# Side-chain replacements in a minibinder against MraZ

The target is the transcriptional regulator MraZ, from candidate-phyla bacteria.

Target sequence: MAEYLSHIKMIIGEYKQRINEKNRIAFPKKFREELGDALIITKGYEGCLVIMSPDQWEKIIADSTSGPFVSGIVRDTSRFLLASASELQLDSQGRFVVPSFLIDYAEIKVEGTFLGLGRWVELWGNDKWELKKKEVEENSSEVGEKLSKISISDNGGKS

Starting binder sequence: DSSSSNDFYVFRVKLKNEKEVKEFAKEATEFLSKGENAFYLLTYKGQKRTIAIRRDGDRYRILVLDENGKLLALFNVPEKQLYELLRAYVESIQ

Structure prediction before any mutation:
């Protein structure tokens, strides 16, 4: 049924971090292990920020130029990255400074949420992330109802 | 080998009907029960979904993206719920 294509390392997870008064925030260690220390940050889809290594960026661009499968977000992000990208360096404690205009764009106040999406990372202001997560949960409501019914009727895994 | 890993098996899955959805959910659950992570590039009813499933202890974190990388769904379920989650989500695709 499923056709095996490859076996690769991916960036998956959700990590909430506090941002300090100097706009400094810790990059999740698991994401750093995959992306390295030289990072690109720019404006992303839906008012978030996008963070990736230069190598990942080049691969995404190459994939997007070779076919229509990798579409809107990647293509629009390419143009956005050329116009608004900043290079970041992690300090000795694994933190970086978010430029003020990106703080404003993403509306990051006290906390930001890093979301690993396989090939890149998004950084959300926590209030925006909570709204997005609620929207996603509403879109998944039918599945949630089925799971709730399964959990209630199938209590046998409780022991 | 139950440690959290960032190593993923990437699969392409093209489903034609609900019978194949159930077969997919069964096959994926059996594969993931071995402690592996999987990234499914799934097509059903003309809709494309990326379903990323990572084992995290005794639970699975599941992210679903559309073809543009937009986040559509998030789940965190124990293994015993994995089959029903996958079947129900994929059947819900319009």
């Amino acid at each position: 049924m499923a056709e095996y294509l490859s076996h690769i390392k991916m960036i998956i997870g959700e990590y909430k971090q506090r941002i300090n008064e100097k706009n400094r925030i810790a990059f999740p260690k698991k994401f750093r292990e995959e992306l390295g220390d030289a990072l690109i940050i720019t404006k992303g889809y839906e008012g978030c920020l996008v963070i990736m290594s230069p190598d990942q960026w080049e691969k995404i661009i190459a994939d997007s130029t070779s076919g229509p499968f990798v579409s809107g977000i990647v293509r629009d992000t390419s143009r956005f990255l050329l116009a608004s990208a900043s290079e970041l360096q992690l300090d000795s404690q694994g933190r970086f400074v978010v430029p003020s205009f990106l703080i404003d764009y993403a509306e990051i106040k006290v906390e930001g949420t890093f979301l690993g999406l396989g090939r890149w990372v998004e950084l959300w202001g926590n209030d925006k992330w909570e709204l997005k997560k609620k929207e996603v949960e509403e879109n998944s409501s039918e599945v949630g109802e089925k799971l709730s019914k399964i959990s209630i009727s199938d209590n046998g895994g409780k022991s | 080998d139950s440690s959290s890993s960032n190593d993923f098996y990437v699969f392409r899955v093209k489903l034609k009907n609900e019978k194949e959805v159930k077969e997919f959910a069964k096959e994926a659950t059996e594969f993931l029960s071995k402690g592996e992570n999987a990234f499914y590039l799934l097509t059903y009813k003309g809709q494309k979904r990326t379903i990323a499933i990572r084992r995290d202890g005794d639970r699975y974190r599941i992210l679903v993206l559309d073809e543009n990388g937009k986040l559509l769904a998030l789940f965190n379920v124990p293994e015993k719920q994995l089959y029903e989650l996958l079947r129900a989500y994929v059947e819900s695709i319009q």

Every structure and outcome here is computed, so each verdict rests on a prediction rather than a measurement.

## Step 1: alanine in place of Phe11

Phe11, on the binder's first strand, lies against the target's Ala2, Glu3 and Tyr4. With alanine there, the design is predicted to bind far worse, and Phe11 stays. The variant cannot be placed reliably on the target. A methyl group probably covers too little of the surface that the ring buries.

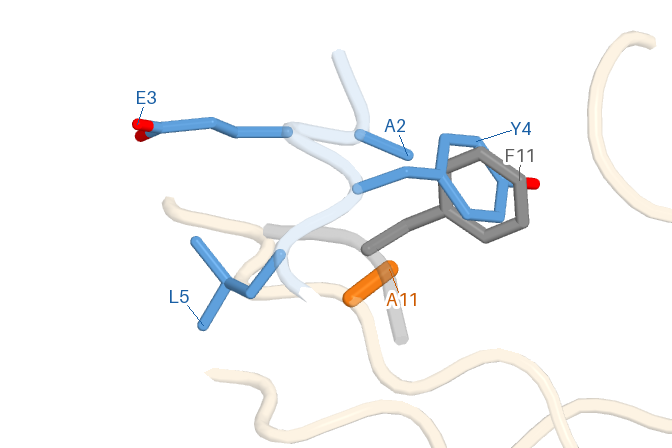
Alanine (orange) in place of the binder's Phe11 (gray), with the target's Ala2, Glu3, Tyr4 and Leu5 in blue. The close-ups each come from a single predicted structure, whose polar contacts are dashed; a bond that most other predictions lack is treated as absent in the text.

## Step 2: valine in place of Leu71

Valine replaces Leu71, a binder loop residue that rests on the target's Trp129 and Val136. Predicted affinity decreases, so leucine is retained. There is no trustworthy model of the new contacts, but valine is one carbon shorter and may fall short of this hydrophobic patch.

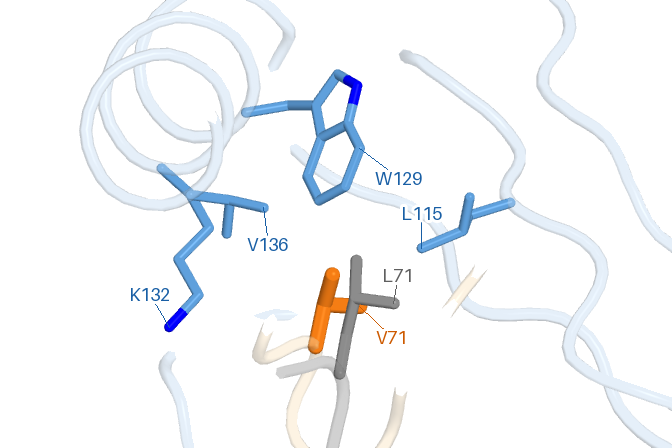
Valine in place of the binder's Leu71, with the target's Leu115, Trp129, Lys132 and Val136.

## Step 3: threonine in place of Asp7, tyrosine in place of Arg54

On the binder's first strand, Asp7 touches the target's His7 and forms a salt bridge with its Lys9. Arg54, on the third strand, leans on the target's Ile12 and hydrogen-bonds to its backbone, close to the like charge of the target's Lys30.

With threonine and tyrosine in these positions, the design is expected to be a weaker binder, and neither is kept. Its placement is too uncertain to read contacts from. Losing the salt bridge or accommodating a rigid ring could each be costly, and this step cannot separate them.

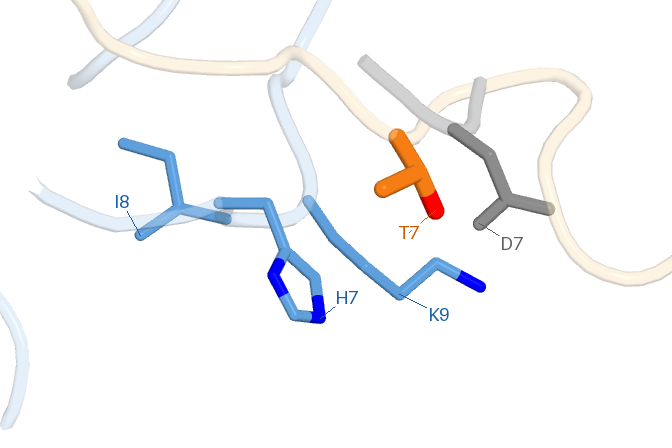
Threonine in place of the binder's Asp7, with the target's His7, Ile8 and Lys9.

## Step 4: isoleucine in place of both Phe24 and Leu85

Phe24, in the binder's first helix, only grazes the target's Met1, while Leu85, in its second helix, sits against the target's Leu147. Making both isoleucine is predicted to destabilize the complex, and the pair is dropped. No dependable binding mode emerges. Isoleucine branches next to the backbone and may fit one or both sites poorly, though the blame cannot be assigned.

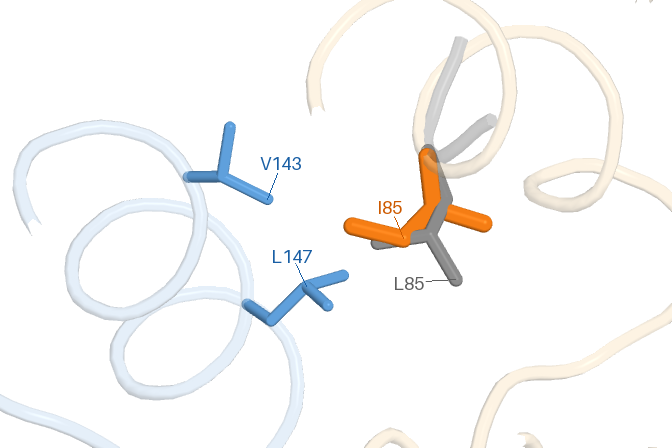
Isoleucine in place of the binder's Leu85, with the target's Val143 and Leu147.

## Step 5: isoleucine in place of Ala88

Ala88, also in the binder's second helix, just reaches the target's Val143. The isoleucine variant is predicted to bind better and becomes the best design so far. Ile88 meets Val143, Lys146, Leu147 and Ile150 along one face of a target helix. The likely gain is the burial of nonpolar surface that alanine leaves uncovered.

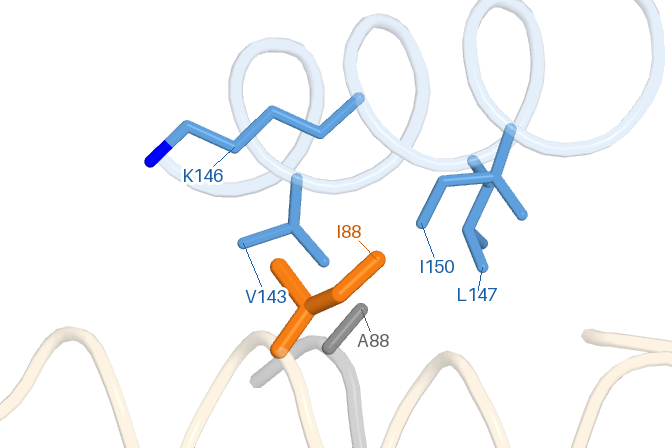
Isoleucine in place of the binder's Ala88, with the target's Val143, Lys146, Leu147 and Ile150.

## Step 6: tryptophan in place of Phe24, glutamine in place of Thr50

This step enlarges the binder's Phe24, which brushes the target's Met1, and lengthens its Thr50, a third-strand residue with no consistent target contact. Predicted affinity increases, and both replacements are carried forward.

Trp24 now lies firmly against Met1, while Gln50 still finds no regular partner on the target. Elsewhere, the binder's Arg61 picks up the target's Ile12, and its Leu63 the target's Leu117. Either the larger ring or a subtle adjustment of the binder's sheet could be responsible.

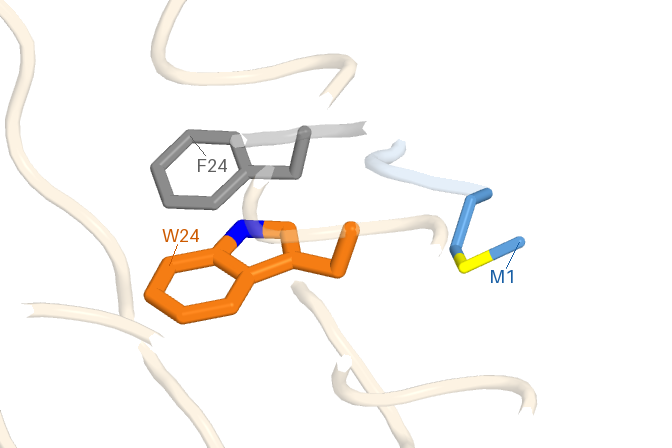
Tryptophan in place of the binder's Phe24, with the target's Met1.

## Step 7: threonine in place of Phe39

Phe39, on the binder's second strand, contacts the target's Met10. Threonine here is predicted to stabilize the complex and joins the best design so far. Thr39 keeps the Met10 contact, and the neighbouring binder residue, Tyr40, now reaches the target's Ala2. Perhaps the ring is bulkier than the site needs, and a small residue well suited to strands lets the surfaces settle together.

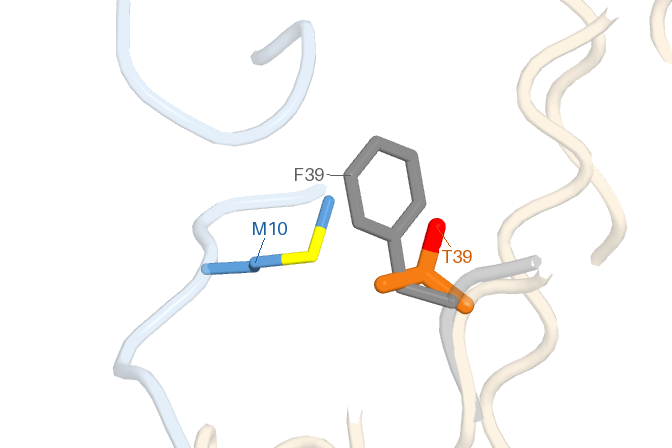
Threonine in place of the binder's Phe39, with the target's Met10.

## Step 8: phenylalanine in place of Trp24

The binder's Trp24, lying against the target's Met1, reverts to phenylalanine. Predicted affinity is essentially unchanged, and the best design so far keeps tryptophan.

The smaller ring only skims Met1. The binder's Tyr40 also leaves the target's Ala2, and its Gln81 loses a hydrogen bond to the target's Ser151. These contacts seem dispensable in this setting, which cautions against crediting tryptophan alone for step 6.

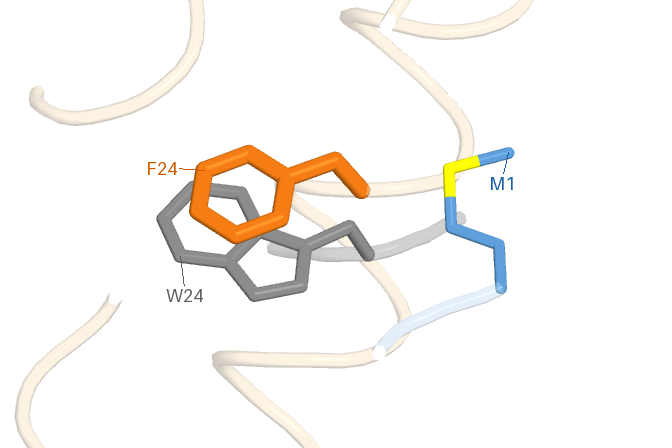
Phenylalanine in place of the binder's Trp24, with the target's Met1.

## Step 9: isoleucine in place of Phe11

Isoleucine replaces the binder's Phe11, whose ring spans the target's Ala2, Glu3 and Tyr4. The result is expected to be a much weaker binder and is set aside.

Of those three partners, Ile11 holds only Ala2. The binder's Lys14 gains a backbone hydrogen bond with the target's Met1, but its Trp24 and Glu27 let go of Met1, and its Tyr40 of Ala2. Hydrophobicity alone appears insufficient at position 11, where the side chain probably needs a shape that reaches Tyr4.

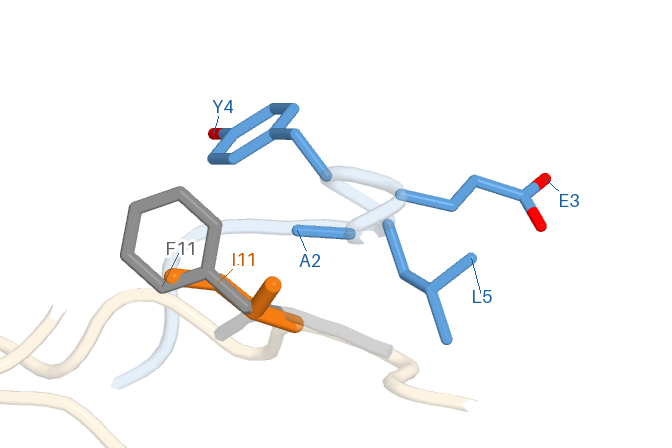
Isoleucine in place of the binder's Phe11, with the target's Ala2, Glu3, Tyr4 and Leu5.

## Step 10: threonine in place of Asp7, valine in place of Leu63

The binder's Asp7 lies against the target's His7 and Lys9, forming a salt bridge with the latter. Its Leu63, on the fourth strand, touches the target's Ile12 and Leu117. The double replacement is predicted to bind about as well as the best design so far and is not adopted.

Thr7 stays on His7 and hydrogen-bonds to Lys9, while Val63 retains only Ile12. The binder's Tyr9 and Arg61 lose His7 and Ile12, respectively. A neutral hydrogen bond may stand in for the salt bridge, which casts suspicion on Tyr54 in step 3, although the surrounding sequence differs.

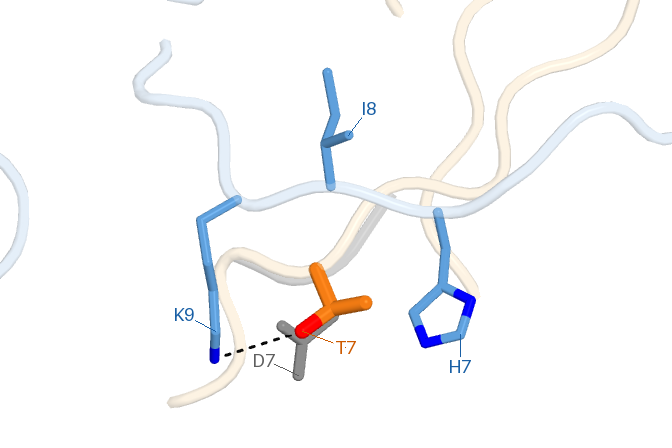
Threonine in place of the binder's Asp7, beside the target's His7, Ile8 and Lys9.

## Step 11: glutamine in place of Arg54

The binder's Arg54 rests on the target's Ile12 and donates a hydrogen bond to its backbone. With glutamine, predicted affinity increases, making this the best design so far.

Gln54 keeps the Ile12 contact without the hydrogen bond. The binder's Arg61, Leu65 and Lys70 also lose the target's Ile12, Trp120 and Glu46, respectively, so the contacts do not explain the gain. Removing a positive charge may help, given the nearby target Lys30 in the starting complex. Tyrosine removes it too, however, so glutamine's slimmer, flexible shape may also matter.

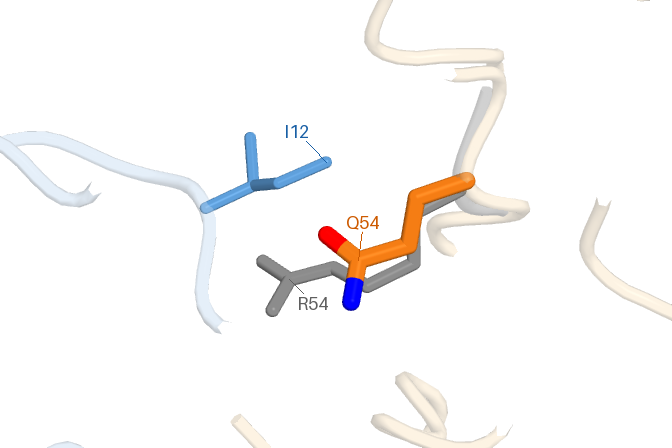
Glutamine in place of the binder's Arg54, with the target's Ile12.

## Step 12: asparagine in place of Glu84

Glu84, in the binder's second helix, lies alongside the target's Ile150. Asparagine makes little difference to predicted affinity, so glutamate remains. Asn84 touches the same residue, suggesting that neither the charge nor the extra length matters much here.

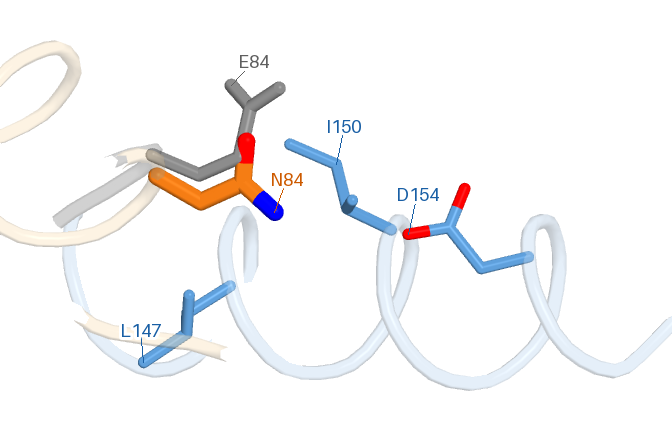
Asparagine in place of the binder's Glu84, with the target's Leu147, Ile150 and Asp154.

## Step 13: leucine in place of Phe11

Leucine replaces the binder's Phe11, which still covers the target's Ala2, Glu3 and Tyr4. This variant is predicted to bind about equally well, and phenylalanine is retained.

Leu11 keeps only Tyr4, and the binder's Asp1 gains a contact with the target's Tyr15. The comparison with step 9 is instructive because leucine and isoleucine are the same size but branch differently. Leucine holds Tyr4 and is tolerated, whereas isoleucine holds Ala2 and is not. Tyr4 is therefore probably the partner that counts, which also fits the result with alanine.

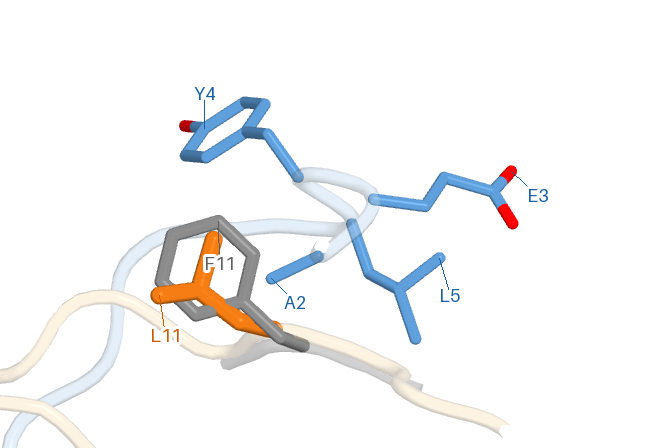
Leucine in place of the binder's Phe11, with the target's Ala2, Glu3, Tyr4 and Leu5.

## Step 14: isoleucine in place of Leu74

Leu74, on the binder's fifth strand, presses against the target's Trp129. Isoleucine is predicted to destabilize the complex and is not kept. Ile74 makes only glancing contact with the target's Trp129 and Val136. Moving the branch toward the backbone seems to withdraw bulk from where it meets the indole ring.

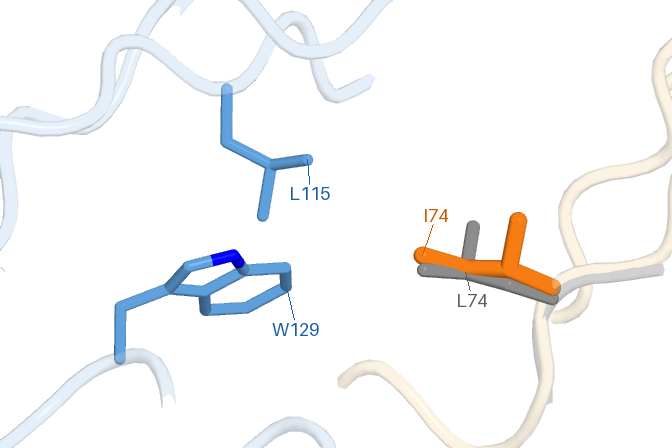
Isoleucine in place of the binder's Leu74, with the target's Leu115 and Trp129.

## Step 15: leucine in place of Asp66

Asp66 sits in a binder loop and has no lasting contact with the target. With leucine there, predicted affinity decreases sharply, so aspartate stays.

The binder shifts on the target, and Leu66 only skims the target's Ser141 and Gly144. The binder's Asp1 and Ala52 gain the target's Tyr15 and Met10, respectively, while its Val13, Glu27 and Tyr40 lose contacts with the target's first two residues. Aspartate often supports turns through local hydrogen bonds, so it may be holding this loop in a shape the interface depends on.

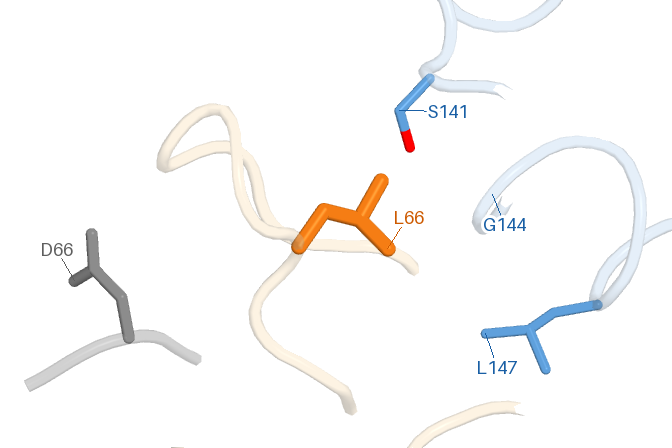
Leucine in place of the binder's Asp66, with the old binder laid onto the new pose beside the target's Ser141, Gly144 and Leu147.

## Step 16: leucine in place of Val13, methionine in place of Phe75

Val13, on the binder's first strand, touches the target's Met1 and Ala2, and Phe75, on its fifth, covers the target's Ser140 and Val143. Replacing both gives a design predicted to bind worse, which is not carried forward.

Leu13 keeps both partners, but Met75 loses Val143 and scarcely reaches Ser140. The binder's Trp24, Glu27 and Tyr40 also lose their hold on the target's N-terminus. The missing ring is a plausible cause, as is crowding by the larger Leu13, and neither is tested alone.

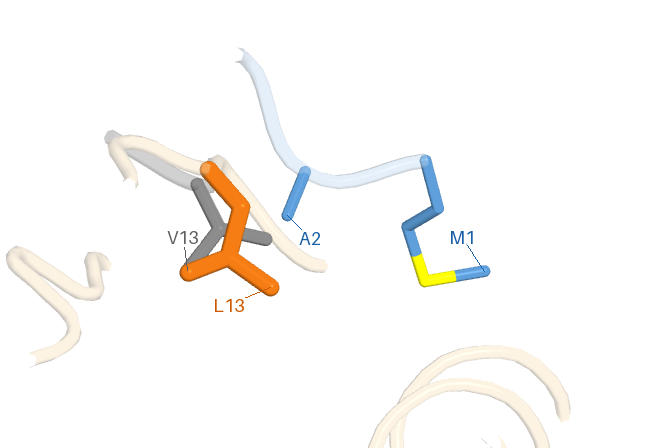
Leucine in place of the binder's Val13, with the target's Met1 and Ala2.

## The design with Trp24, Thr39, Gln50, Gln54 and Ile88

The best design overall is the one from step 11, which also carries the replacements from steps 5, 6 and 7. It is predicted to bind far better than the start, and its interface is modelled with confidence.

Final binder sequence: DSSSSNDFYVFRVKLKNEKEVKEWAKEATEFLSKGENATYLLTYKGQKRQIAIQRDGDRYRILVLDENGKLLALFNVPEKQLYELLRIYVESIQ

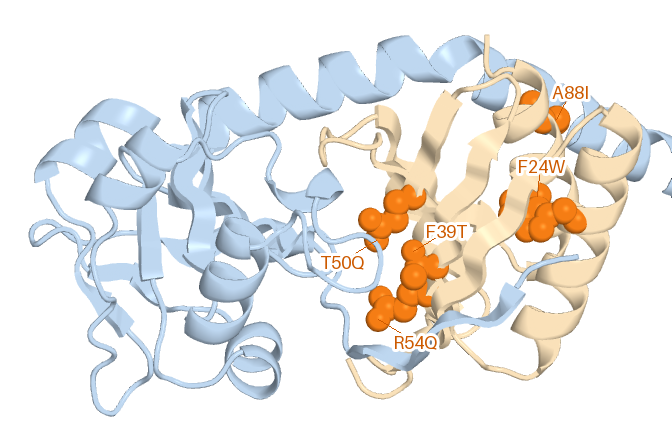
The final complex, with the target in pale blue, the binder in pale orange and the side chains that differ from the start as orange spheres.

## What MraZ wants from a binder

The predictions favor a binder strand that pairs with the target's N-terminal strand, through backbone hydrogen bonds from the binder's Asn6, Phe8, Val10 and Arg12. Within that strand, position 11 needs a hydrophobic side chain that reaches the target's Tyr4, as phenylalanine and leucine do. Nearby, modest neutral side chains are preferred, with Thr39 against the target's Met10 and Gln54 against its Ile12.

Along the target's helices, the predictions favor nonpolar side chains with enough reach. These are leucines at binder positions 71 and 74 against the target's Trp129, and isoleucine at 88 against its Val143 and Leu147. The binder's Phe75 and Leu85 look worth keeping, though the evidence comes only from paired replacements. Binder positions 7, 24, 63 and 84 appear more forgiving.

The binder replacements to avoid, as far as these predictions go, are alanine or isoleucine at 11, valine at 71, isoleucine at 74 and leucine at 66, where aspartate seems to matter even without a regular partner on the target.